# Fitting a nanobody to the helices of ribosomal protein uL29

A helical surface that mixes hydrocarbon with charge poses an awkward chemical problem. A binder has to cover the greasy patches, yet any polar group it buries along the way loses water and needs a new partner. This was the situation on uL29, a protein of the bacterial large ribosomal subunit, where leucines, isoleucines and alanines lie among charged and amide side chains.

The target sequence: MKATELTELSQEELAQKLEDLRQELFNLKFQHSTGQLENPMRVKQTKKDIARVLTFINQRQAQAL

The starting nanobody (VHH): QVQLQESGGGLVQPGGSLRLSCAASGFTFSDALMSWVRQAPGEGREWVSGILIEFDVTDYADSVKGRFTIARDNVKNTLYLLMDSLKSDDTAVYYCAKIIIYPPGPRGGITLSWGQGTQVTVSS

The two are predicted to dock like this:
Amino acid sequence: MKATELTELSQEELAQKLEDLRQELFNLKFQHSTGQLENPMRVKQTKKDIARVLTFINQRQAQAL
Amino acid sequence: QVQLQESGGGLVQPGGSLRLSCAASGFTFSDALMSWVRQAPGEGREWVSGILIEFDVTDYADSVKGRFTIARDNVKNTLYLLMDSLKSDDTAVYYCAKIIIYPPGPRGGITLSWGQGTQVTVSS
């Protein structure tokens, strides 16, 4: 996920993206714990995407004040 | 009711270190989205660092990356900011914030609850 893709999202869309990624990460971590995850790097990739979305959310909230 | 109380600020020399604390109550801490924000005299507020506690996912503003570490203690419901290699530009009031996400709708979106802040002064 590229940062430029996030610049066009509203705060509501960013919040929805975050919730989708949280659910995805929960599912991936469950699959990893049961030995069913074929590509463990998906956990790391999803965490990176979450971090990117969180940064956009935080920066916009600080500026909106 | 969200309650946030920052502490640990003070006067420190350039190159020094401080640990800020934020005692939190009134919400489920272990899955919260929280951040540190700072405001220098005469300036707007600047985001410093954030964490999604549930998964320990963190990020930092470029201005502090490599020098500051966000951390938490789920037993004490406390958020930390470990500040190393402090510079005069880091002088500010530091606020702990809880990010609140509402479901989609007319009032959907994101808001913040803030603490009262703790002063950090970096001066030779």

All structures and binding effects described here were computed, and none was measured. Residues are numbered sequentially along each chain, not by an antibody scheme.

At the start, the nanobody's CDR2 loop lay across target Arg22 to Lys29 and Lys47 to Thr55. CDR1 met target Leu54 and Asn58, CDR3 reached Gln11, Ala15 and Gln61, and framework residues covered the target's C-terminal end. Each design was made from the best one so far, called the baseline, and compared with it.

## The three loops against the helices

The first design combined L52D and V57I in CDR2 and was a better predicted binder. Leu52 had rested against target Arg22, whereas Asp52 formed a salt bridge with it, joining the binder's Glu54. Binder Ile57 covered the same target residues as the valine had: Lys47, Ile50 and Ala51. Charge pairing is an attractive explanation, although the extra hydrocarbon may also have helped. Both edits entered the baseline.

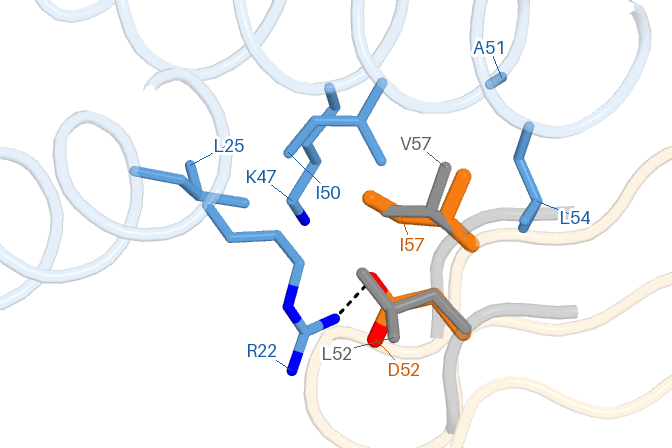
L52D and V57I near target Arg22, Lys47, Ile50 and Ala51, with old side chains in gray, new ones in orange and target residues in blue. Only one of the repeated predictions is pictured each time, with dashes for its possible hydrogen bonds; the discussion ignores those that don't recur across predictions.

G108A, in CDR3, left predicted binding essentially unchanged. Glycine had only grazed target Glu12, and alanine settled against it, but a methyl group presumably has little to offer an acidic side chain. Gly108 stayed.

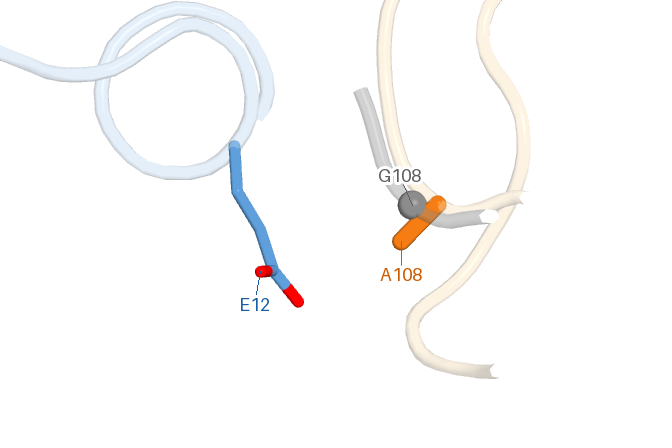
G108A beside target Glu12.

With S35R in CDR1, computed binding went down. Serine had hydrogen-bonded to target Asn58. Arginine did so too, and also reached the backbone of Asn58 and Gln61. The added contacts do not explain the loss, though confining a long, charged side chain may have cost more than they returned.

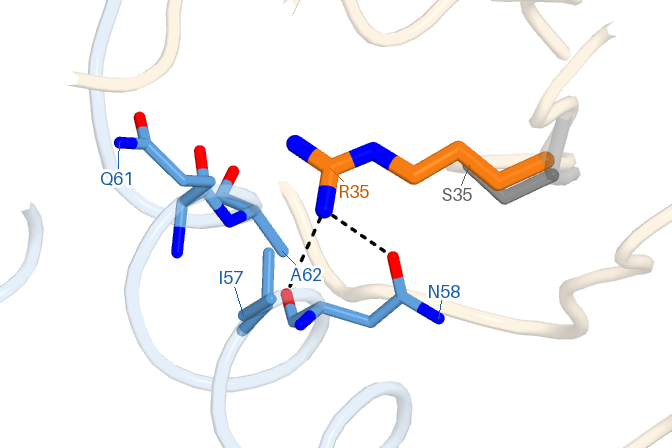
S35R next to target Asn58, Gln61 and Ala62.

Pairing I51L in CDR2 with I110E in CDR3 was predicted to be strongly deleterious, and the nanobody could no longer be placed reliably. Ile51 had made only glancing contact with target Leu54, while Ile110 had nestled among target Gln11, Ala15, Ile57 and Gln61. A carboxylate would probably suit that partly greasy niche badly, but neither edit was tested alone.

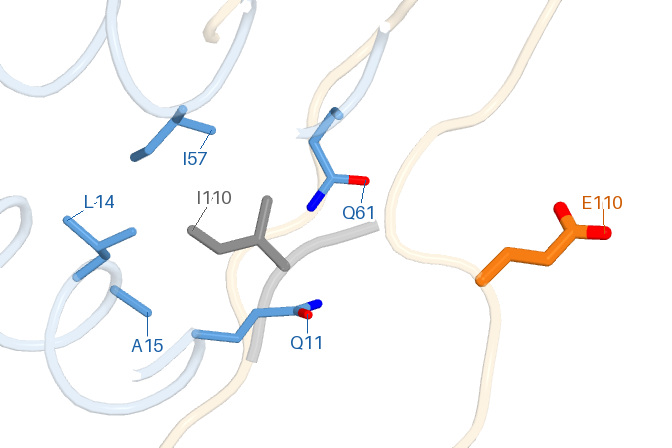
I110E laid onto the earlier design's pose, among target Gln11, Ala15, Ile57 and Gln61.

I51L with F55G, both in CDR2, gave a far poorer predicted binder, again with no trustworthy binding geometry. Phe55 had spread over target Arg22, Leu25, Phe26 and Lys29, a surface that glycine has no side chain to cover. Because this design shared I51L with the previous one, harm from that edit could not be excluded.

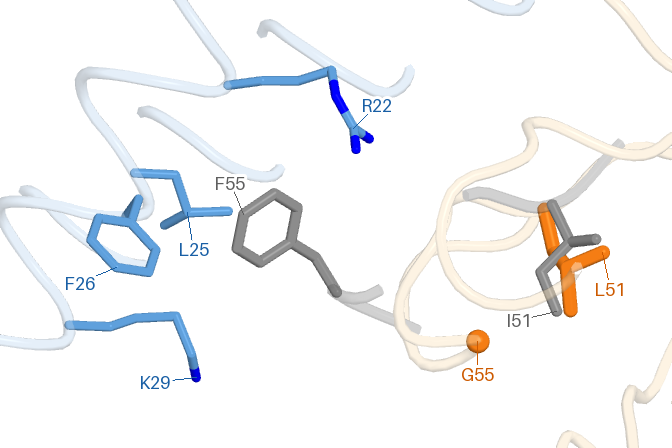
F55G and I51L laid onto the earlier design's pose, with target Arg22, Leu25, Phe26 and Lys29.

## Hydrophobic side chains in CDR2 and CDR3

I110A was predicted to be neutral. Alanine gave up the isoleucine's packing but retained a backbone hydrogen bond to target Gln61, which may have been enough to hold this stretch of CDR3. The baseline kept Ile110.

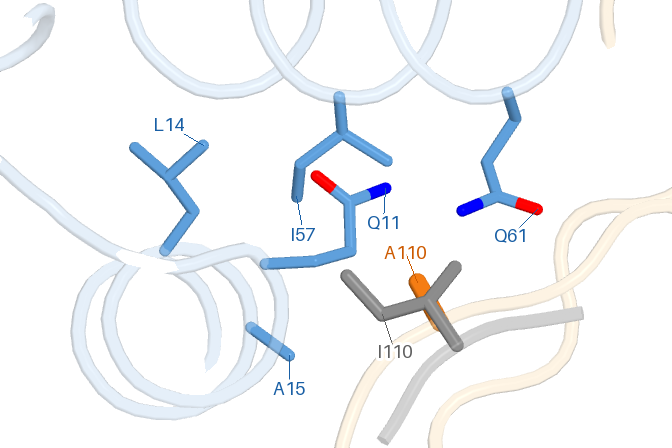
I110A facing target Gln11, Ala15, Ile57 and Gln61.

Predicted binding was greatly reduced by F55I. Isoleucine still touched target Leu25 and picked up Ile50, but lost Arg22, Phe26 and Lys29. Hydrophobicity alone seemed insufficient here: a broad, flat ring can span neighboring helical turns and lie along arginine and lysine side chains as a compact, branched one cannot.

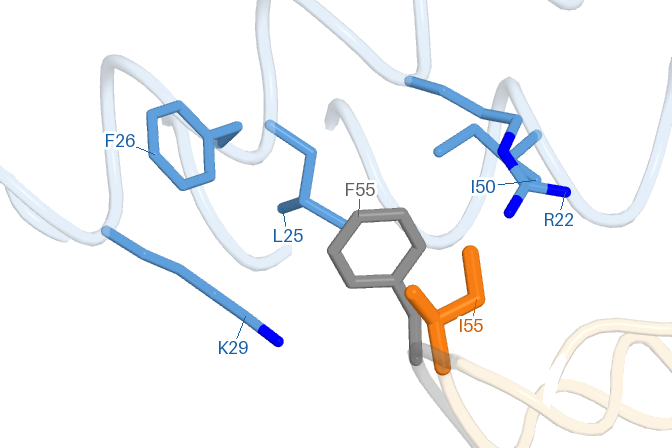
F55I with target Arg22, Leu25, Phe26, Lys29 and Ile50.

The design carrying I101H in CDR3 was expected to be a weaker binder. Isoleucine had sat on target Ala15, while histidine leaned against Glu19 instead. The small, nonpolar alanine probably made a better seat for an aliphatic side chain than for a polar ring.

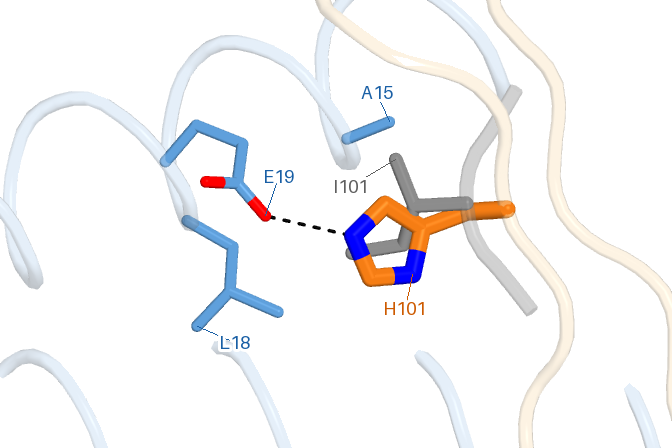
I101H near target Ala15, Leu18 and Glu19.

When P103F and L112T were made together in CDR3, computed binding went up. Pro103 had lacked a consistent partner, whereas Phe103 lay on target Ala15, Gln16 and Glu19. Thr112 replaced leucine's packing against target Gln61 with a hydrogen bond, a natural match for an amide. Nearby, binder Ile99 gained contact with Gln61, and Ile110 lost its backbone bond to it. Either edit could have been responsible, and both were carried forward.

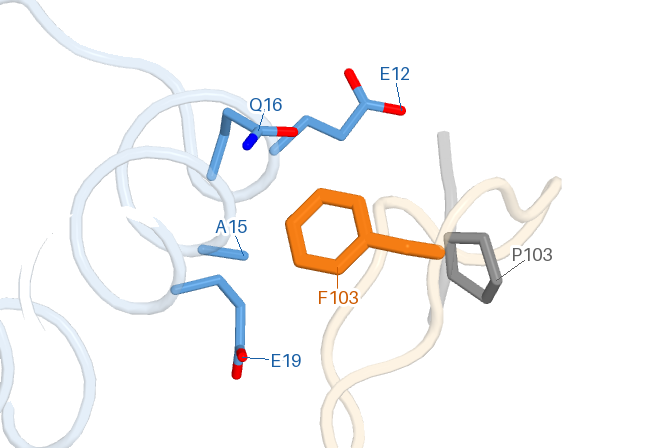
P103F alongside target Ala15, Gln16 and Glu19.

## Around target Arg22 and Gln61

D52W in CDR2 plus G108K in CDR3 made a much poorer predicted binder. Tryptophan touched target Leu18, Arg22, Ile50 and Leu54 but sacrificed the salt bridge, and Lys108 merely brushed target Glu12. Framework Arg45 also lost a hydrogen bond to the backbone of target Leu65. Trading a charge pair for bulk was a plausible cause, though the lysine may have contributed.

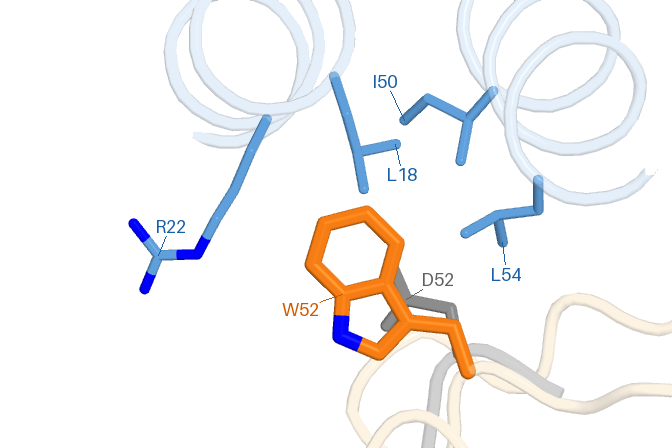
D52W among target Leu18, Arg22, Ile50 and Leu54.

Computed binding fell sharply with S35Q and F55L. Gln35 pressed more closely on target Asn58 than serine had, and framework Trp114 gained target Ala62. Leu55, however, held target Arg22 and Leu25 without reaching Lys29. The result fitted a need for the ring at position 55, but also a preference for a small residue at 35.

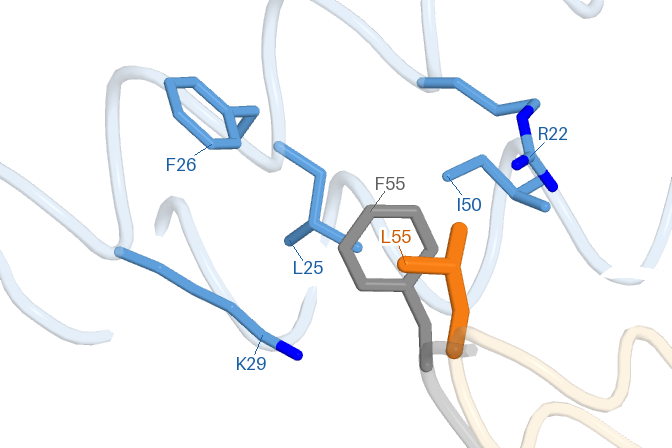
F55L near target Arg22, Leu25 and Lys29.

I110A was then tried on the updated baseline, where it was predicted to be deleterious. Alanine touched target Gln61 and restored the backbone bond to it, but abandoned target Gln11, Ala15 and Ile57, while framework Trp114 lost target Leu65. The same edit had been neutral earlier, so the changes at 103 and 112 may have left the loop more dependent on Ile110.

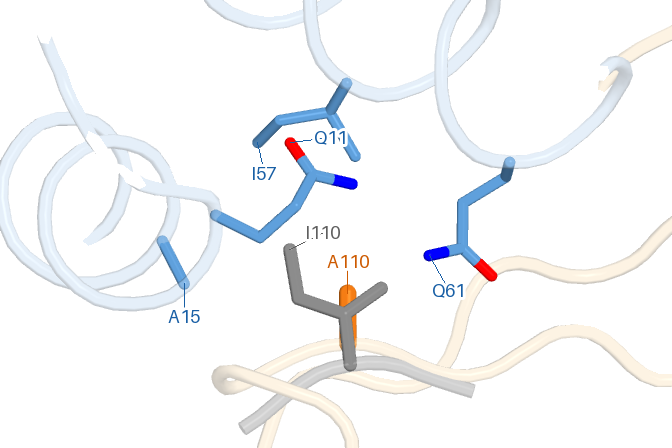
I110A with target Gln11, Ala15, Ile57 and Gln61.

Combining D52E with I110W reduced predicted binding. Glu52 preserved the salt bridge to target Arg22 and added contact with Leu54. Trp110 reached target Leu14 and Arg60 but left Ala15 and Gln61. Contacts shifted elsewhere too: binder Ser35 gained a hydrogen bond to target Asn58, while Phe55 lost target Arg22 and Trp47 lost target Gln59. The larger side chains may have nudged the whole interface into a less favorable fit.

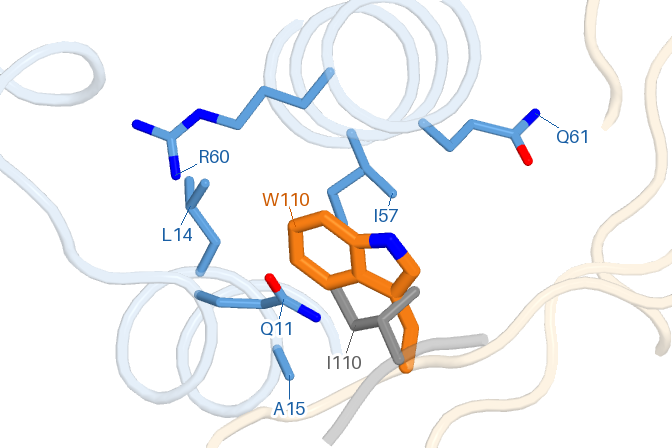
I110W among target Gln11, Leu14, Ile57 and Arg60.

## CDR3 and the helix around target Glu12

After F103N, predicted binding was about the same, and Phe103 was retained. Asparagine made no lasting contact where the ring had covered target Ala15, Gln16 and Glu19. That packing therefore seemed dispensable, suggesting that the earlier gain came from Thr112 or from removing the proline.

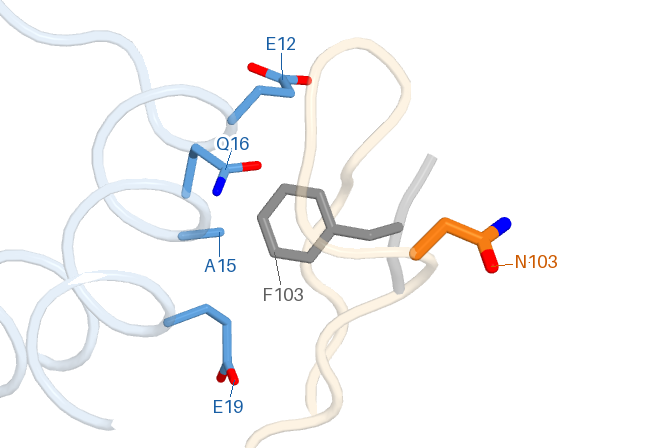
F103N near target Ala15, Gln16 and Glu19.

The design with I110V and T111A was expected to be a far weaker binder, and its position on the target was uncertain. Ile110 had filled its usual niche, while Thr111 had only skimmed target Gln61. Those contacts hardly explain so large a loss, since even alanine at 110 had cost less. Thr111 may have supported the loop's shape.

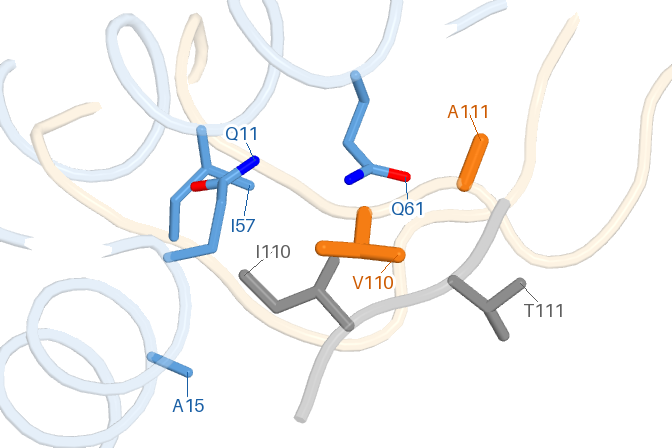
I110V and T111A laid onto the earlier design's pose, with target Gln11, Ala15, Ile57 and Gln61.

G109R was predicted to be beneficial and joined the baseline. Glycine had lightly touched target Glu12, and Arg109 itself found no stable partner. Instead, binder Arg107 now lay against Glu12 and formed a salt bridge with it. The effect appeared indirect, perhaps because replacing a flexible glycine favored a loop shape that presented Arg107 to the target.

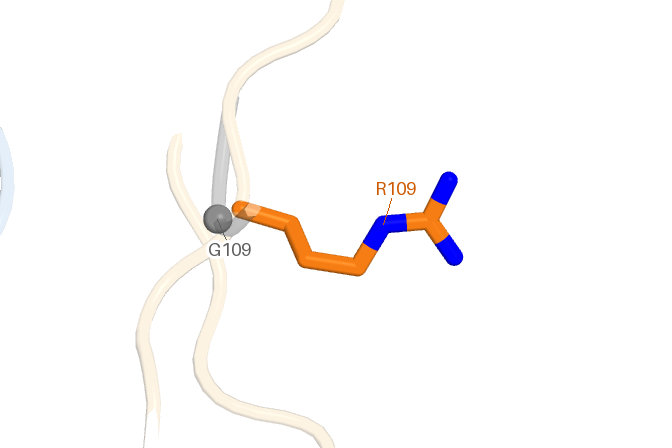
G109R, with no target residue close enough to be drawn.

## What this surface wants from a binder

The best design carried L52D, V57I, P103F, G109R and L112T. It was a far better predicted binder than the starting nanobody, with a confidently modelled interface.

Its sequence: QVQLQESGGGLVQPGGSLRLSCAASGFTFSDALMSWVRQAPGEGREWVSGIDIEFDITDYADSVKGRFTIARDNVKNTLYLLMDSLKSDDTAVYYCAKIIIYFPGPRGRITTSWGQGTQVTVSS

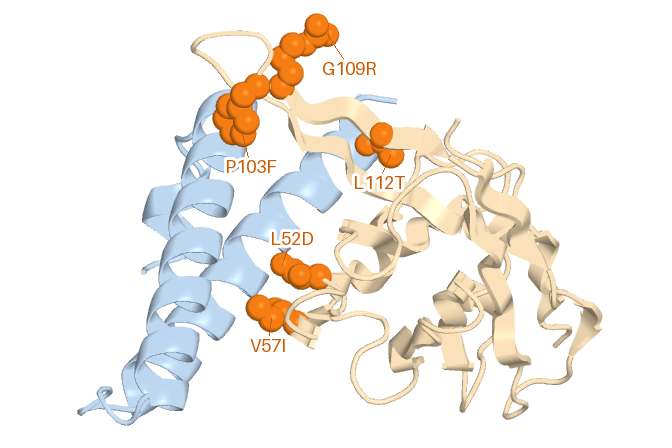
The whole final complex, with the target in pale blue, the binder in pale orange and side chains that differ from the start as orange spheres.

In CDR2, the predictions favored acidic residues at 52 and 54 facing target Arg22, with an aliphatic residue at 57 over target Ile50 and Ala51. The clearest preference was for phenylalanine at 55, since every design that replaced it fared much worse. Binder Leu33, Trp47, Asp59 and Trp114 covered the target from Leu54 to its C-terminus, although no edit tested them.

In CDR3, the predictions favored isoleucines at 101 and 110 around target Ala15, and a loop that brought Arg107 to target Glu12. A small hydrogen-bonding residue at 112 probably suited target Gln61, while position 103 did not need its ring. The changes to avoid were a long side chain at 35 and histidine at 101, along with bulk at 52, bulk or charge at 110, I51L and T111A, though these last were seen only in paired edits. Across the site, matching the local chemistry seemed to matter more for predicted binding than simply touching more of the target.